# Designing a nanobody against an antitoxin domain

The target is an antitoxin Xre/MbcA/ParS-like toxin-binding domain-containing protein from Gammaproteobacteria.

Target sequence: MMGLREKMLSDSGMPGLQPRVEEIAQTLCEWTGSEDQAYQWYVEHPIASLWNKTAEQLVQEKDLVLVLDFLRSSDQLAQH

Starting nanobody, numbered sequentially along the chain: QVQLQESGGGLVQPGGSLRLSCTASESIFRHLAVGWYRQISGKERELVARIGALDRGTDYSDSVKGRFTITRDNTKNTVYLQMNSLKRGDTAVYYCNAILDTFFGERDIWGQGTQVTVSS

Co-folded model of the target and the binder:
Amino acid sequence: MMGLREKMLSDSGMPGLQPRVEEIAQTLCEWTGSEDQAYQWYVEHPIASLWNKTAEQLVQEKDLVLVLDFLRSSDQLAQH
Amino acid sequence: QVQLQESGGGLVQPGGSLRLSCTASESIFRHLAVGWYRQISGKERELVARIGALDRGTDYSDSVKGRFTITRDNTKNTVYLQMNSLKRGDTAVYYCNAILDTFFGERDIWGQGTQVTVSS
């Protein structure tokens, strides 16, 4: 089974997204507590504000930027 | 706190038009998924139209498709529902709903509702 970063790159279909993939992966690992839990969130968690799609689905649909934006805004909104 | 203020309801003849507005109280507006629901007297609240967070996509119930249009103006923190070709069956209380969704949790926010009455 491939790791989260390799999974995201594979889902996106492009190798040039490593910095964005790294930011998403680090954020998910930090907030969930482990790469296994981050992987679970990535493939299973429906994002209600984005039509209940999972991060995996969004990345597969070429919308990796929306996942990144969701996580960045989560940090900002949750703090306040 | 995010609060929603609806306006634009009223009495209109069949075939007429109305535009509903829903204004959010916070600058986080583009991160909200915003929609309109309606409650016909004696029935459960039902989705009318919704626009996703981050300007991603719209959805309409079959009963309003082609007649109603939802739009978003992030500079005014406002979502509009343009209702054309109104029918008596569109008579209902219309509610604005927003989903504030983050990694740490989600909240549904509801407005107080605005009455739309088509004829009689």

Every structure and effect on binding described here comes from computation, not experiment.

## Variant 1

Q: In the binder's CDR2, R56 lies against target L50 and L66, forms a salt bridge with D63 and hydrogen-bonds to W51 through its backbone. What does R56A do?

A: Predicted affinity hardly moves, so the start remains the running best. Alanine keeps only the backbone bond, while binder H31 gains a hydrogen bond to target S73. The salt bridge appears dispensable.

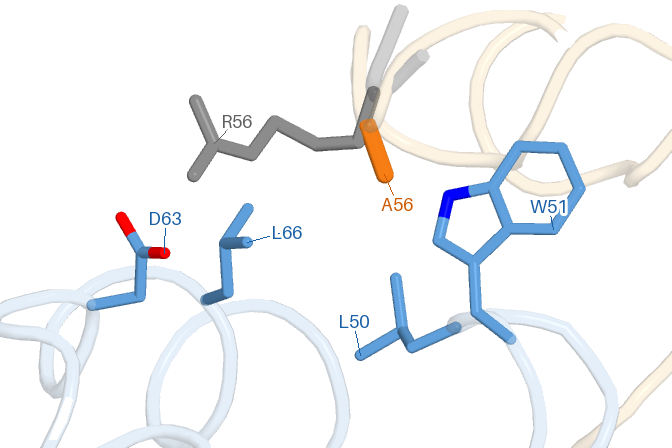
R56A near target L50, W51, D63 and L66, with the old side chain gray, the new one orange and target residues blue. Only one of the repeated predictions is pictured each time, with dashes for its possible hydrogen bonds; some don't hold up in repeat predictions, and the text doesn't count them.

## Variant 2

Q: Binder T58 grazes target W51, and I99 grazes A48 and S49. In CDR3, F103 nestles among target L28, W31, T32 and W41, its backbone bonded to S74. How do T58S, I99K and F103L fare together?

A: They are predicted to weaken binding greatly, and no reliable pose emerges. Placing lysine's charge near the interface could be costly, but the swaps cannot be separated.

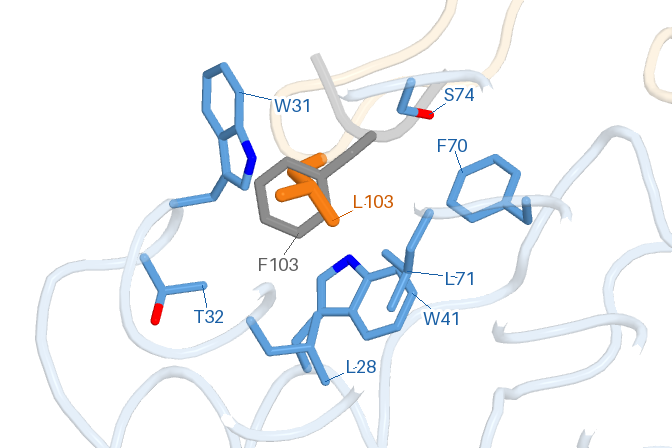
F103L with target L28, W31, T32 and W41.

## Variant 3

Q: A33, in the binder's CDR1, rests against target loop residue S49. What follows from A33S?

A: Predicted affinity increases, making this the running best. Serine keeps the contact, and binder I99 now also presses against S49, although D101 loses a hydrogen bond to it. A small polar group may suit this polar neighbor.

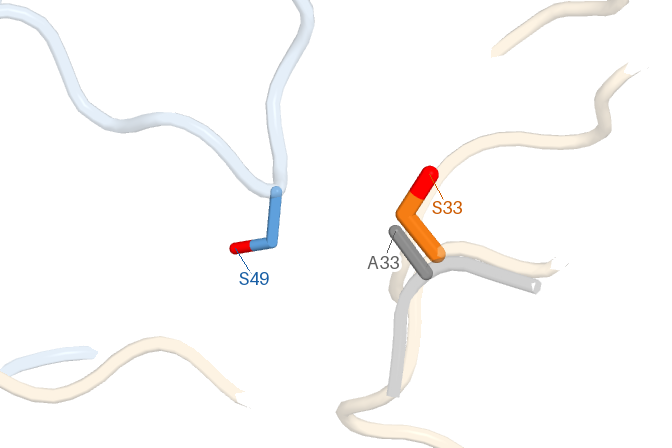
A33S beside target S49.

## Variant 4

Q: Binder G52 brushes target S49 and W51, F103 sits by W31 and W41, and F104 touches W31, S74 and A78. What happens with G52F, F103I and F104Y?

A: The set is expected to hurt badly, and its placement on the target is uncertain. A ring replacing glycine might crowd the target loop, though either CDR3 swap could contribute.

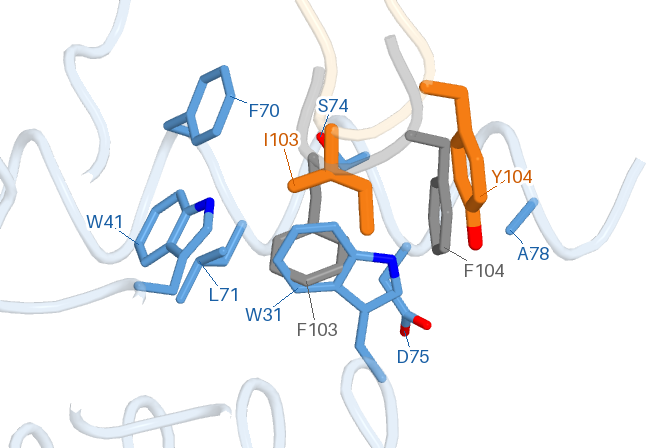
F103I and F104Y near target W31, W41, S74 and A78.

## Variant 5

Q: Binder D101 hydrogen-bonds to the backbone of target A48 and S49 and touches F70. T58 and L100 skim target W51 and L77, respectively. What comes of T58Q, L100F and D101Y?

A: They are predicted to destabilize the complex severely. F100 meets target L77 and Q58 finds no steady partner, while Y101 touches A48 and S49 without hydrogen-bonding. The pose shifts, costing binder A53 its backbone bond to S49. Tyrosine may be too bulky here.

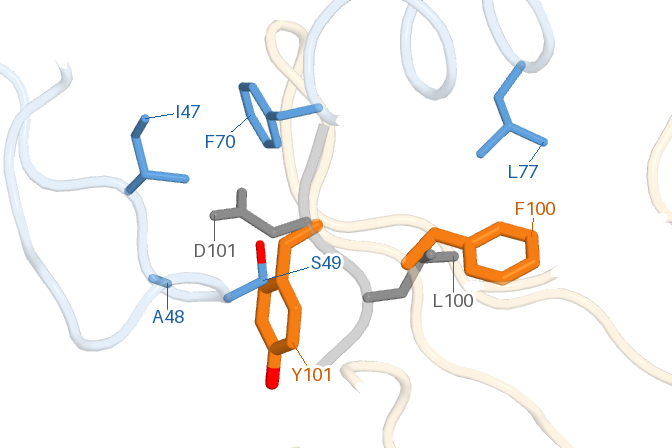
D101Y and L100F with target A48, S49, F70 and L77.

## Variant 6

Q: Binder F103 reaches target L28, W31, T32 and W41. What does F103V do alone?

A: Predicted affinity decreases sharply. Valine keeps W31, W41 and the backbone bond to S74, but loses L28 and T32. With the rest of this loop unchanged, it probably underfills the hydrophobic pocket.

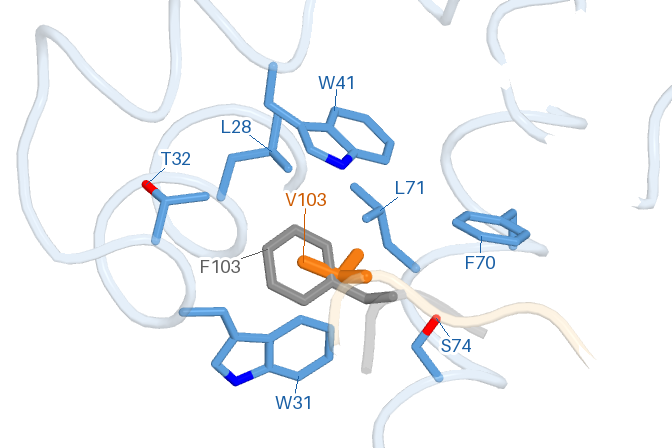
F103V among target L28, W31, T32 and W41.

## Variant 7

Q: Next door, binder F104 lies against target W31, S74 and A78. What about F104L?

A: This swap is predicted to diminish binding substantially. Leucine makes no lasting contact, suggesting that in this loop arrangement it cannot reach the surface the ring covered.

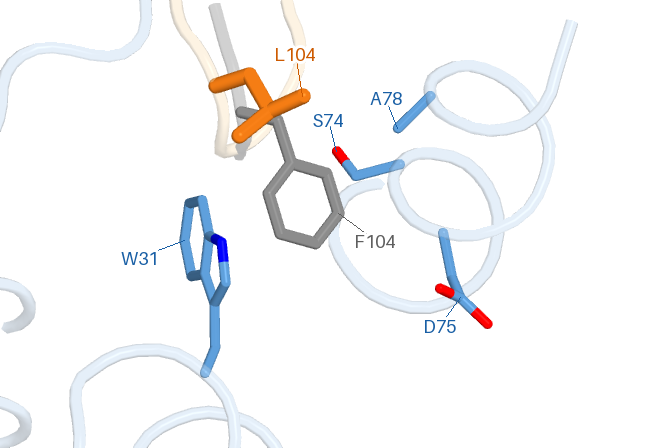
F104L near target W31, S74 and A78.

## Variant 8

Q: Binder I28 touches target L77, S33 touches S49, and F104 touches W31, S74 and A78. How does the combination I28F, S33G and F104W perform?

A: It is expected to hurt considerably. W104 keeps the old ring's partners, but F28 moves to target S73 and Q76, and G33 loses S49. Binder R50 and A53 also release target W51 and S49, so a looser grip on that loop may be responsible.

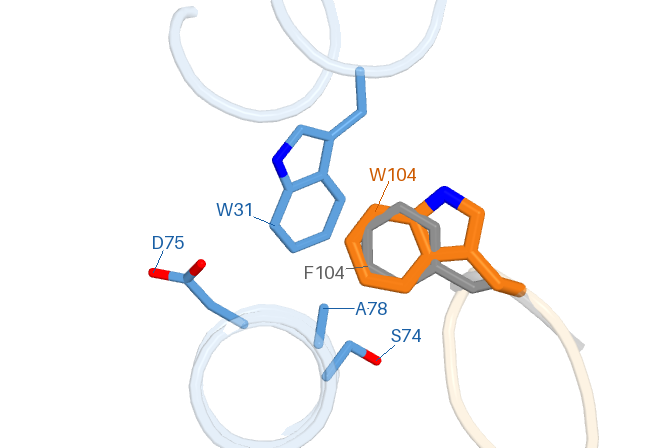
F104W near target W31, S74 and A78.

## Variant 9

Q: Binder R56 pairs with target D63, D101 bonds to the A48–S49 backbone, and F103 occupies the pocket by W41. What do R56Y, D101Y and F103Y bring?

A: Predicted affinity decreases steeply, with no trustworthy pose. Crowding at 101 or a hydroxyl in the hydrophobic pocket could explain it, but neither is isolated.

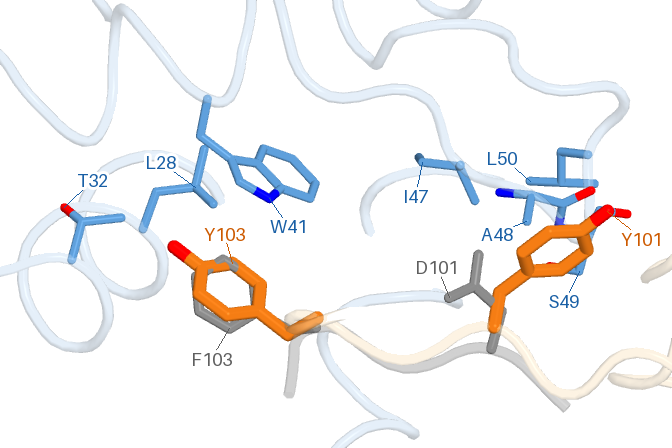
F103Y and D101Y, laid onto the earlier design's pose, near target L28, W41, A48 and S49.

## Variant 10

Q: D55, in the binder's CDR2, has no steady contact with the target. What is the effect of D55G?

A: It is predicted to weaken binding greatly. Glycine has no steady partner either, so contacts do not explain the loss. Its flexibility might unsettle CDR2.

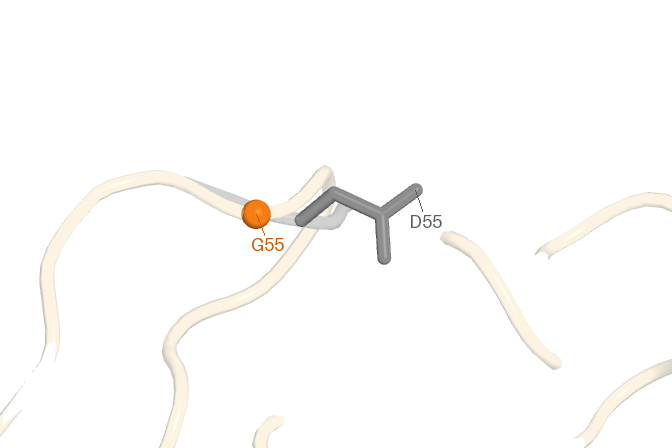
D55G, with no target residue close enough to be drawn.

## Variant 11

Q: Binder G57 grazes target W51, D101 bonds to the A48–S49 backbone, and T102 sits against S74 and L77. Where do G57I, D101N and T102Y lead?

A: They are predicted to destabilize the complex markedly, leaving no dependable pose. Two swaps add considerable bulk that may not fit, though any of the three could be responsible.

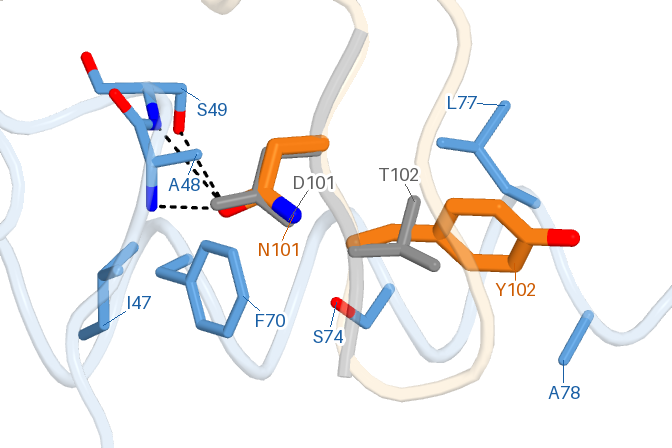
D101N and T102Y near target A48, S49, S74 and L77.

## Variant 12

Q: Binder F103 and F104 both touch target W31, with F103 also reaching L28, T32 and W41. E106 brushes target A48. What happens with F103V, F104L and E106D?

A: Together they are predicted to strengthen binding, and all three enter the running best. V103 touches target L28, W31 and W41, with backbone bonds to both S74 and W41. L104 meets W31, and D106 settles against A48. Binder H31 gains hydrogen bonds to target S73 and Q76, and L54 reaches D69.

F103V and F104L were each expected to hurt badly alone. Shrinking both, perhaps aided by D106, may let CDR3 seat differently.

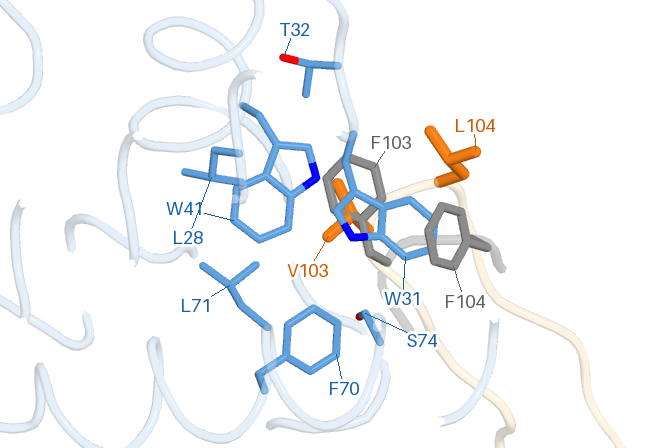
F103V and F104L with target L28, W31, W41 and S74.

## Variant 13

Q: Binder D101 now hydrogen-bonds to the backbone of target A48 and S49 and to the S49 side chain, and touches F70. What does D101S do?

A: Predicted affinity decreases, and the swap is dropped. Serine keeps F70 and the bonds to S49 but loses A48, probably through its shorter reach. Binder H31, L54 and T102 also lose target Q76, D69 and W31, respectively.

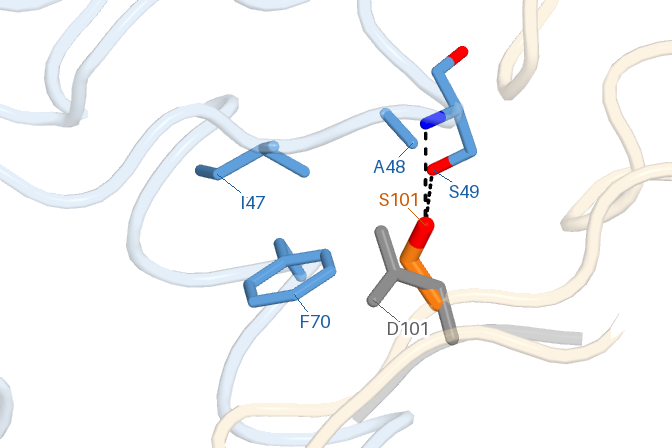
D101S near target A48, S49 and F70.

## Variant 14

Q: Binder H31 hydrogen-bonds to target S73 and Q76 and leans on L77. How does H31S compare?

A: Predicted binding is essentially unchanged, and the running best stands. Serine retains only the S73 bond, suggesting that histidine's other contacts add little.

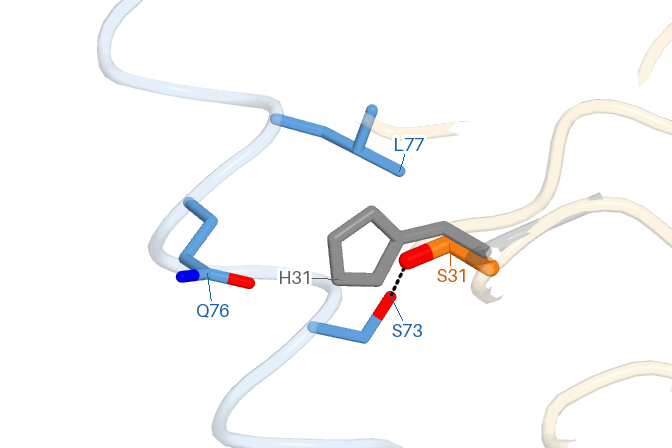
H31S beside target S73, Q76 and L77.

## Variant 15

Q: Binder R56 contacts target W51, D63 and L66, D101 bonds to A48 and S49, and L104 touches W31. What results from R56A, D101S and L104F?

A: The trio is predicted to diminish binding. The D63 salt bridge and A48 bond disappear, although binder R30 pairs with target D69. F104 touches only W31, and binder T102 loses W31 and S74. The restored ring may fit poorly beside V103, but D101S alone was also unfavorable.

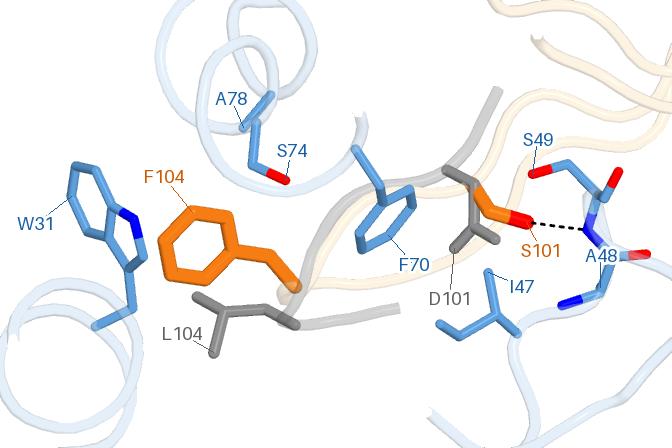
D101S and L104F near target W31, A48, S49 and F70.

## Variant 16

Q: Binder D55 has no steady partner, R56 pairs with target D63, and D101 bonds to A48 and S49. What about D55G, R56A and D101S?

A: Predicted affinity decreases drastically. G55 makes no steady contact, A56 keeps only its backbone bond to target W51, and S101 holds S49 and F70. Binder V103 loses target L28. D55G is a likely contributor, given its large effect alone.

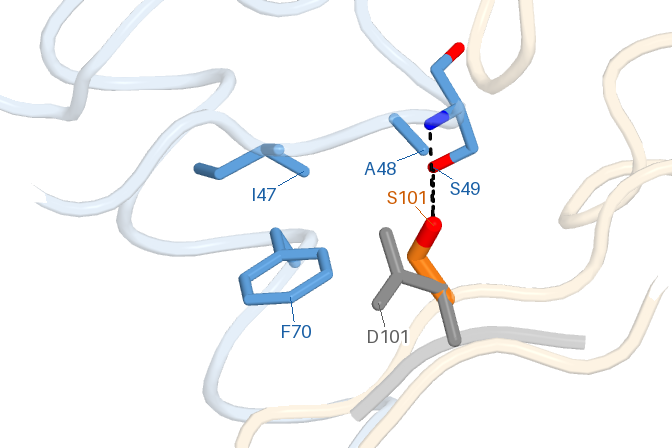
D101S with target A48, S49 and F70.

## Variant 17

Q: Binder H31 bonds to target S73 and Q76, D101 bonds to A48 and S49, and D108 has no steady contact. What do H31S, D101S and D108E do?

A: They leave predicted affinity about level and are not kept. The serines hold target S73 and S49, while E108 stays unengaged. Binder I28 gains target Q76 and R30 forms a salt bridge with D69, perhaps offsetting the lost bonds.

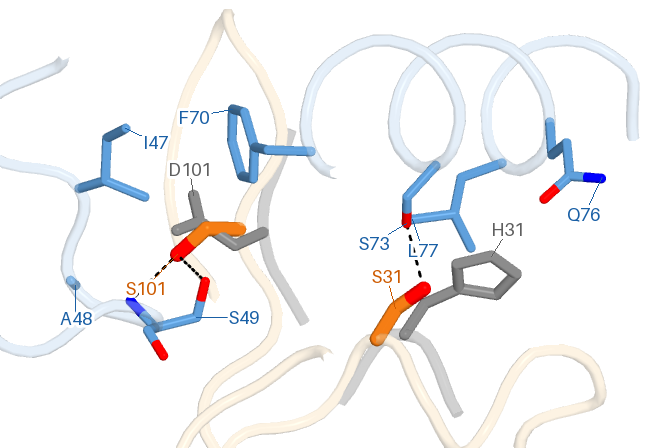
D101S and H31S near target S49, F70, S73 and Q76.

## Variant 18

Q: Binder R56 contacts target W51, D63 and L66, D101 bonds to A48 and S49, and G105 has no steady partner. How do R56A, D101S and G105S fare?

A: They are predicted to boost binding, giving a new running best. A56 keeps target W51 and L66, S101 holds S49 and F70, and binder R30 pairs with D69. That salt bridge also appeared in losing variants, and S105 makes no steady contact, so contacts do not explain the gain. Serine may restrain CDR3 better than glycine, but G105S was never tried alone.

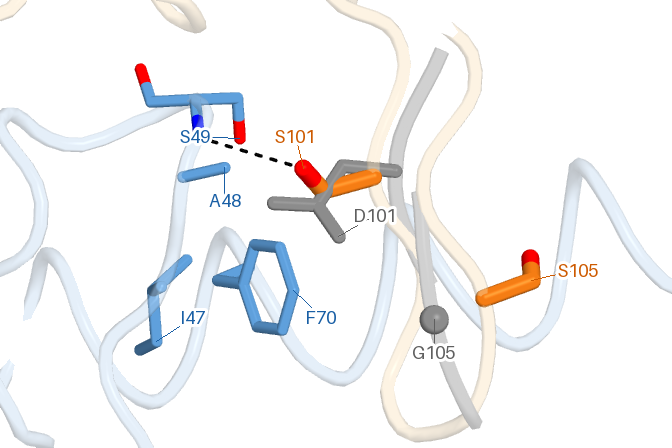
D101S and G105S with target A48, S49 and F70.

## What the target wants

Variant 18 is the best design overall, carrying A33S, R56A, D101S, F103V, F104L, G105S and E106D. Its modelled interface is confident, and its predicted binding is far stronger than the start's.

Final sequence: QVQLQESGGGLVQPGGSLRLSCTASESIFRHLSVGWYRQISGKERELVARIGALDAGTDYSDSVKGRFTITRDNTKNTVYLQMNSLKRGDTAVYYCNAILSTVLSDRDIWGQGTQVTVSS

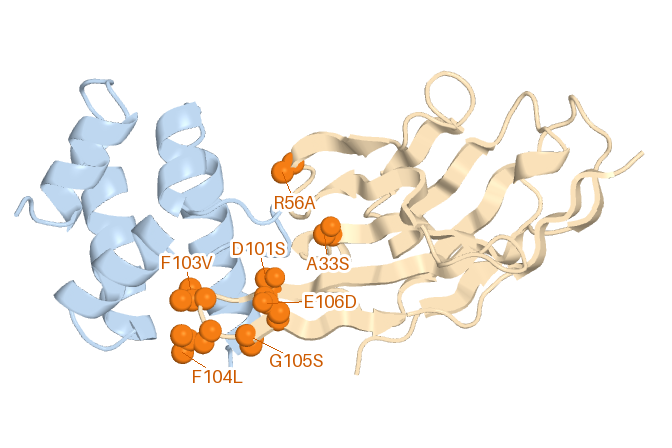
The final complex, with the target pale blue, the binder pale orange and side chains that differ from the start as orange spheres.

At the target's A48–W51 loop, the predictions favor small polar side chains: serine at binder 33, and aspartate or, with suitable accompanying swaps, serine at 101. Binder 53 and 56 supply backbone bonds to target S49 and W51, while R50 and D59 lie against W51. Position 56 needs no charge.

On the target's helices, the predictions favor hydrophobic side chains at binder 103 and 104 against W31 and W41, chosen together: valine and leucine do well alongside D106. Binder L54 covers target L66 and F70, while I28, L100 and T102 meet L77. Histidine or serine at binder 31 can bond to target S73.

The predictions argue against glycine at binder 55 and against shrinking just one of the phenylalanines at 103 and 104. Added bulk at 52, 57, 101 or 102 also looks unfavorable, though it was tried only in combinations.